Variants of a minibinder against the RNA-binding protein YhbY

The starting design is an 87-residue helical minibinder that sits against helices and adjoining loops of YhbY, a ribosome assembly RNA-binding protein from Bacillota. All structures and effects on binding described here come from computation, not experiment.

Target sequence: MLNSKQRAALKSIASRMDAIFQIGKGGINENMCAAIADALEARELIKISVLDNSSEDVKEAARDMAAITDSEVVAVIGRKIILYKQAEKAENRRISLEI

Starting design: MILEKLIAALDEAKERGEKPSPKMVMSVLQKVKNRARKFKDPGIRLFVAKRLGKKVIEVIKENAEVDEEMKKYVREAVKKLVEEMKQ

Binder F39, in a loop, and I44, F47 and V48, in helix 3, cluster around target I68. Binder R35 and the N-terminus engage target D70, while binder K55 pairs with target E88. Below, residues belong to the binder unless marked as the target's.

(1) I2V+G43L alters I2, whose backbone hydrogen-bonds to target D70, and G43 in helix 3, which grazes target E30. Computed binding falls sharply, and the start remains the working design. The variant cannot be placed reliably, and the two effects cannot be separated.

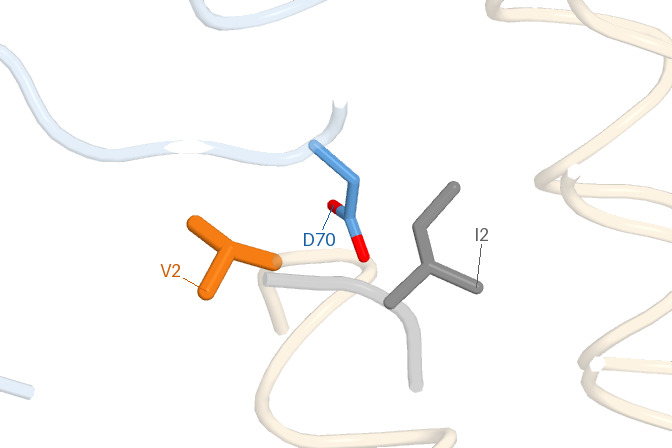
I2V near target D70, overlaid on the earlier pose, with the old side chain gray, the new one orange and target residues blue. Throughout, dashed lines are the polar contacts of just the one model drawn; only those that persist from model to model count as bonds in the text.

(2) I2K+R35H changes I2 along with R35 in helix 2, which salt-bridges to target D70, lies against target A67 and hydrogen-bonds to its backbone. The pair is predicted to be strongly deleterious. No dependable pose emerges; histidine may be too short to replace arginine, although I2K could also contribute.

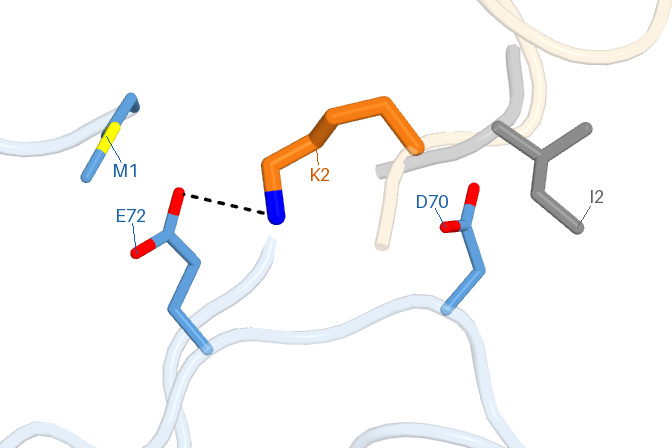
I2K with target M1, D70 and E72.

(3) L3A trims a helix 1 residue in marginal contact with target D70. Computed binding goes up, and this becomes the working design. A3 makes similarly little contact, but E4 is no longer close to target E72, which may relieve charge repulsion.

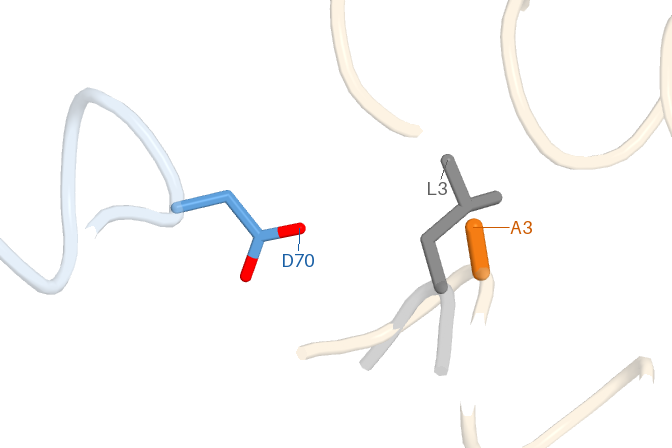
L3A beside target D70.

(4) M1E+F47S+L52H replaces three nonpolar residues: M1 rests on target D70 and S71, F47 on target C33, A34 and I68, and L52 on target D70. The swaps are predicted to impair binding severely. The complex is poorly defined, plausibly through lost packing, with no single swap isolated.

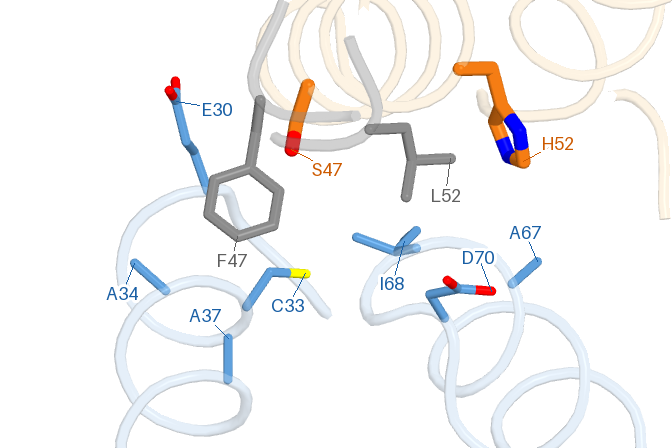
F47S and L52H with target C33, A34, I68 and D70.

(5) K19P changes a loop residue with no persistent target contact. Computed binding goes down, so K19 stays. Proline makes no lasting contact either, and the interface does not explain the result.

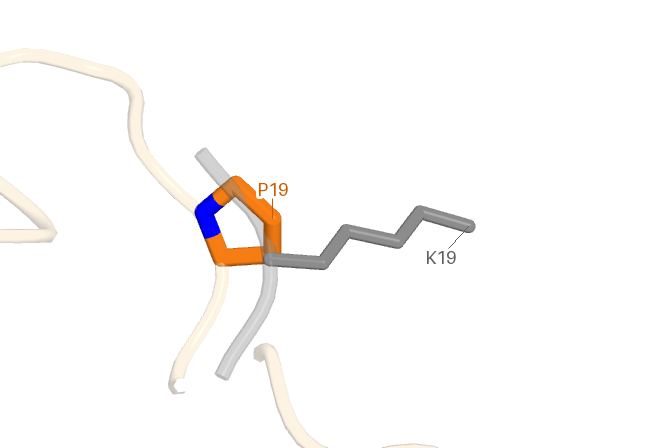
K19P, with no target residue near enough to draw.

(6) A3L+I7K+K55R restores leucine beside target D70, replaces the noncontacting I7 in helix 1, and changes K55, the salt-bridge partner of target E88. The combination is predicted to be beneficial and is carried forward. The L3 backbone hydrogen-bonds to target D70, K7 pairs with target E88 despite nearby target R93, and R55 lies against target E88. R51 also gains a salt bridge to target D38. Better pairing with these acidic residues probably helps, though the credit cannot be divided.

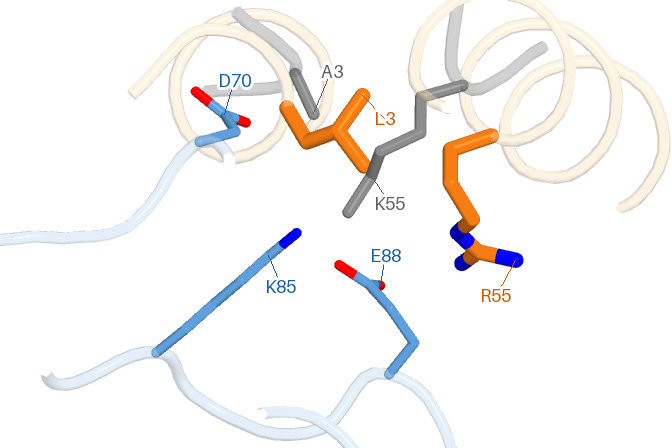
K55R and A3L with target D70, K85 and E88.

(7) G43H adds a side chain where glycine only brushes target E30. It is predicted to be neutral and is not kept. H43 rests against target E30, while I44 loses a contact it had with target C33, so gain and loss may cancel.

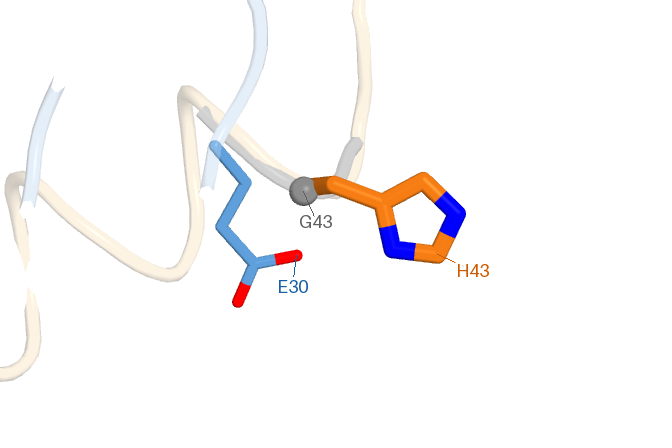
G43H beside target E30.

(8) R35G+G43E+F47E removes the arginine at target A67 and D70, adds an acid near target E30, and replaces the ring on target C33, A34 and I68. Computed binding drops steeply. The pose is uncertain, but lost contacts and added negative charge on an acidic surface are likely causes.

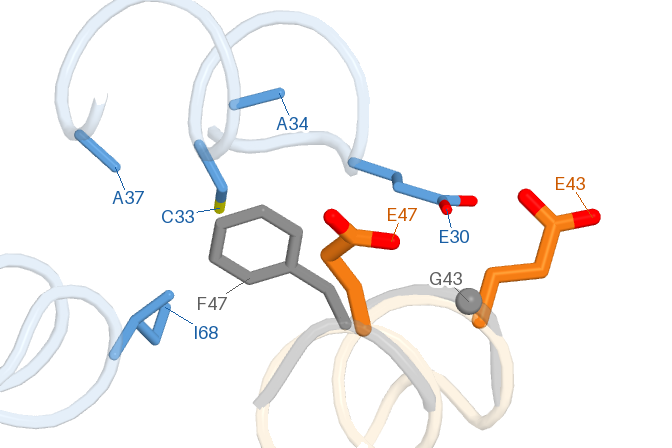
F47E and G43E, overlaid on the earlier pose, with target E30, C33, A34 and I68.

(9) L3V+I57A shortens L3, whose backbone bonds to target D70, and I57, a helix 3 residue without steady target contact. The pair is predicted to improve binding and joins the working design. V3 keeps the hydrogen bond and A57 stays off the interface, leaving the gain unexplained by contacts.

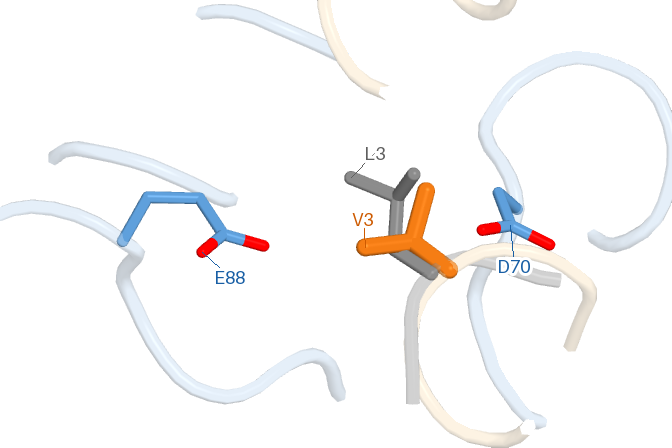
L3V with target D70 and E88.

(10) V3M+G43N+I44M changes V3 at target D70, G43 near target E30, and I44, which nestles among target I28, N29, C33 and I68. The set is predicted to be highly deleterious. No reliable placement results. Methionine may fit the isoleucine site poorly, but the other swaps could matter too.

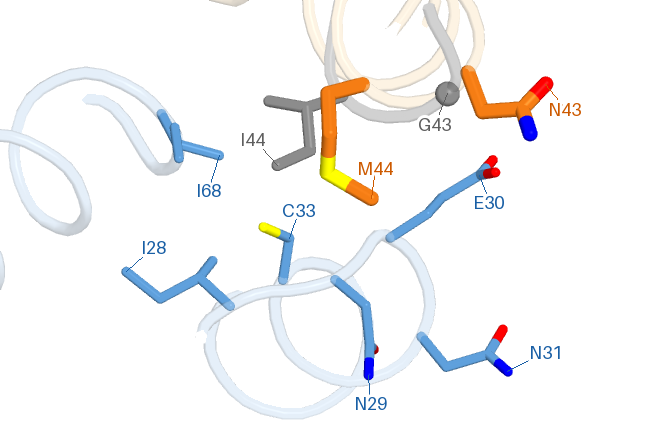
I44M and G43N, overlaid on the earlier pose, with target I28, N29, E30, C33 and I68.

(11) I2V+R35G alters two partners of target D70, with R35 also holding target A67. Computed binding goes down greatly. V2 retains its backbone hydrogen bond, whereas G35 makes no steady contact. This points to the lost arginine, without clearing I2V.

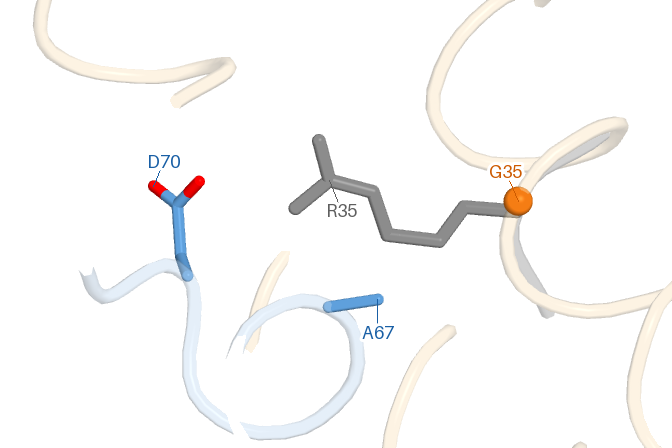
R35G with target A67 and D70.

(12) K7N+I44V+F47L removes a lysine paired with target E88 and shrinks two residues covering target C33 and I68. It is predicted to impair binding markedly. N7 loses the salt bridge, V44 reaches only target I68, and L47 touches target E30, C33 and A34 but not I68. Hydrophobic character without the original reach may be insufficient, although the lost charge confounds this reading.

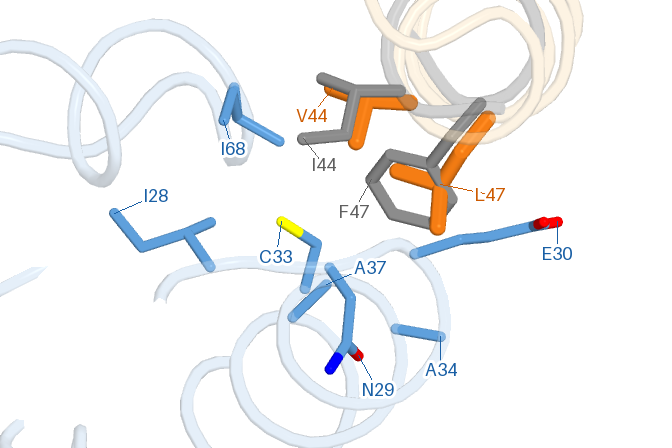
F47L and I44V with target I28, N29, E30, C33, A34 and I68.

(13) M1S replaces the N-terminal methionine lying on target D70 and S71. Computed binding is essentially unchanged, and M1 stays. S1 hydrogen-bonds to target D70, perhaps offsetting the lost packing.

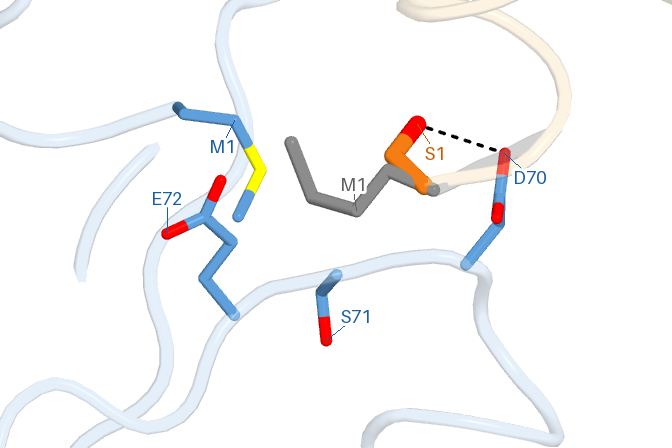
M1S with target M1, D70, S71 and E72.

(14) I44F puts an aromatic ring where isoleucine meets target I28, N29, C33 and I68. This swap alone is predicted to be strongly deleterious. The binder has no well-defined pose, suggesting that the site cannot accommodate the larger, rigid side chain.

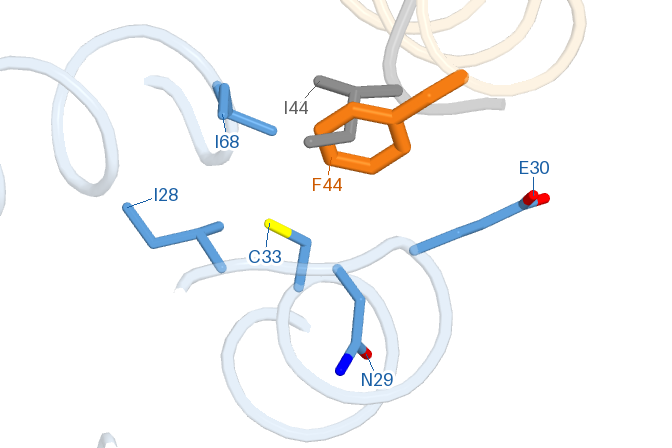
I44F with target I28, N29, C33 and I68.

(15) F47E+A64D introduces acids at F47, which covers target C33, A34 and I68, and at A64, a noncontacting loop residue. A large fall in computed binding follows, without a trustworthy pose. Burying a carboxylate against nonpolar residues is the likelier cause, though A64D is not tested separately.

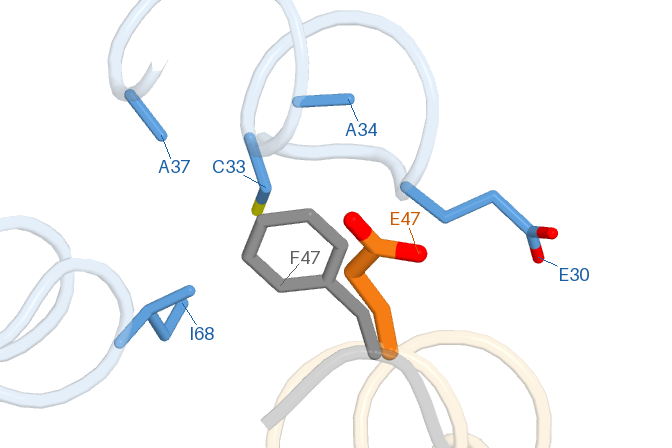
F47E with target C33, A34 and I68.

(16) F39I exchanges the loop phenylalanine on target D64 and I68 for a branched aliphatic residue. The swap is predicted to impair binding severely. Placement becomes unreliable; isoleucine presumably lacks the reach and flat face of the ring.

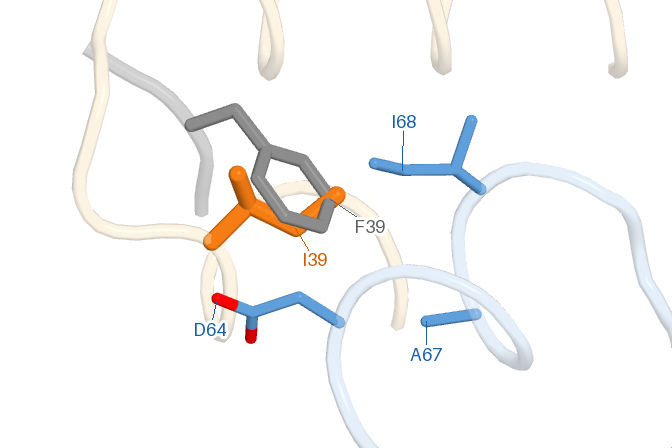
F39I with target D64, A67 and I68.

(17) R35G+F39N+R55E changes R35 at target A67 and D70, F39 at target D64 and I68, and R55, now salt-bridged to target E88. Computed binding declines steeply. No pose is dependable, but removing two interface side chains and reversing a complementary charge could each contribute.

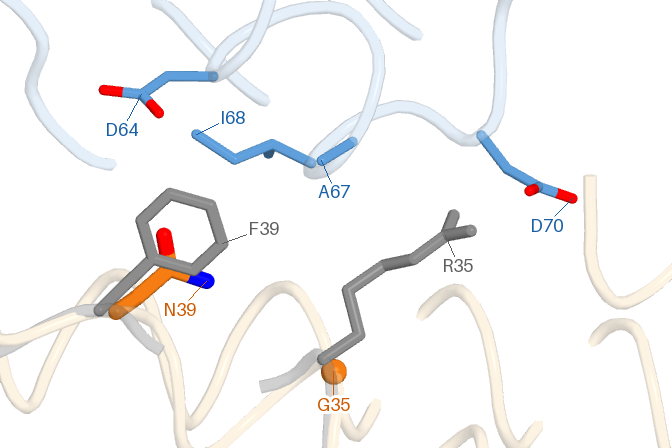
F39N and R35G, overlaid on the earlier pose, with target D64, A67, I68 and D70.

(18) E4F+R51F+L52V alters E4, hydrogen-bonded to the backbone of target M1; R51, which touches target A37 and pairs with target D38; and L52, on target D70. The set is predicted to be neutral and is not adopted. F4 contacts target M1, F51 meets target A37 and T69, and V52 stays on target D70, which binder M1 leaves. New packing may balance the lost polar bonds.

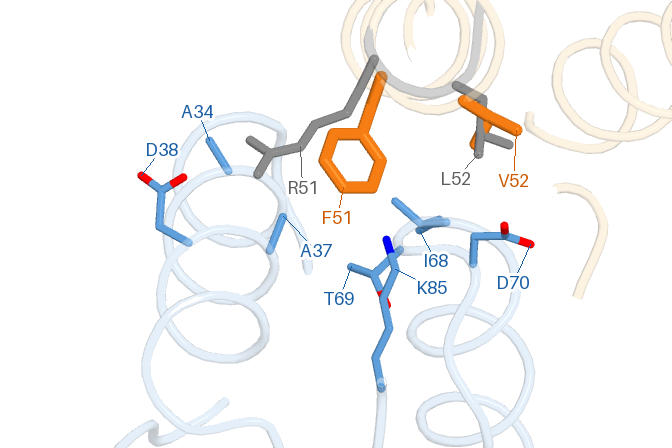
R51F and L52V with target A37, D38, T69 and D70.

(19) M1D+I2V+I44V changes two N-terminal residues at target D70 and shortens I44 within its site at target I28, N29, C33 and I68. Computed binding goes down sharply. The pose is unresolved; repulsion from target D70 and looser packing at position 44 are both plausible.

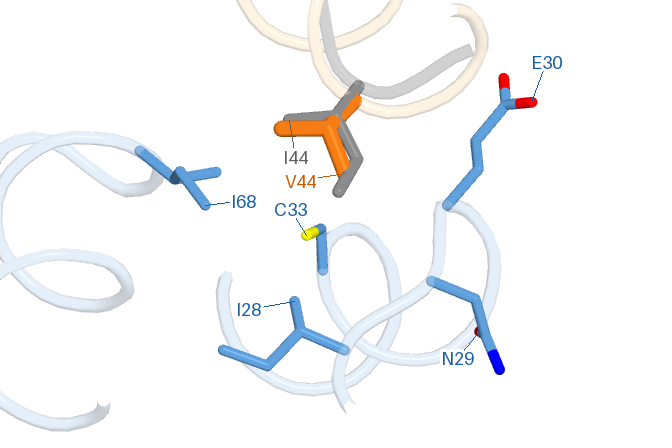
I44V with target I28, N29, C33 and I68.

The best design is variant 9, which carries L3V+I7K+K55R+I57A relative to the start. Its predicted binding is far better than the start's, and its interface is modelled with confidence.

Final design: MIVEKLKAALDEAKERGEKPSPKMVMSVLQKVKNRARKFKDPGIRLFVAKRLGKRVAEVIKENAEVDEEMKKYVREAVKKLVEEMKQ

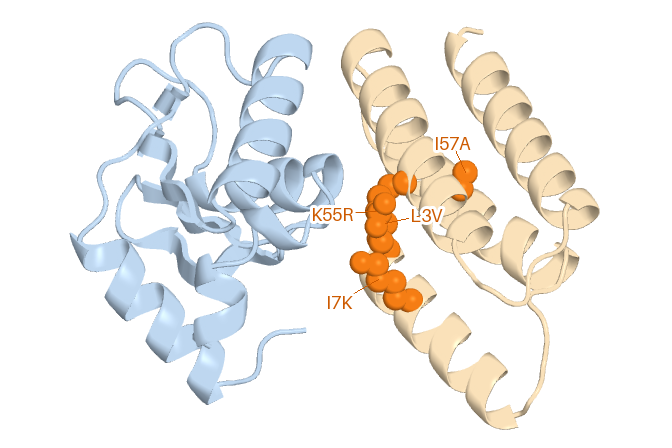
The final complex, with the target pale blue, the binder pale orange and side chains that differ from the start as orange spheres.

The predictions favor a closely fitted hydrophobic cluster around target I68: phenylalanine at 39 and 47 and isoleucine at 44, alongside the unvaried V48. Single swaps show that shape matters at 39 and 44, whereas the evidence for 47 comes from combinations. Around this cluster, they favor arginine at 35 and backbone hydrogen bonds from positions 2 and 3 for target D70, with basic residues at 7 and 55 facing target E88. Positions 1, 4, 43, 51 and 52 tolerate certain replacements without predicted gain. The changes to avoid are reshaping F39 or I44 and, judging from combined swaps, removing R35, shrinking F47 or adding acidic residues against this already acidic site.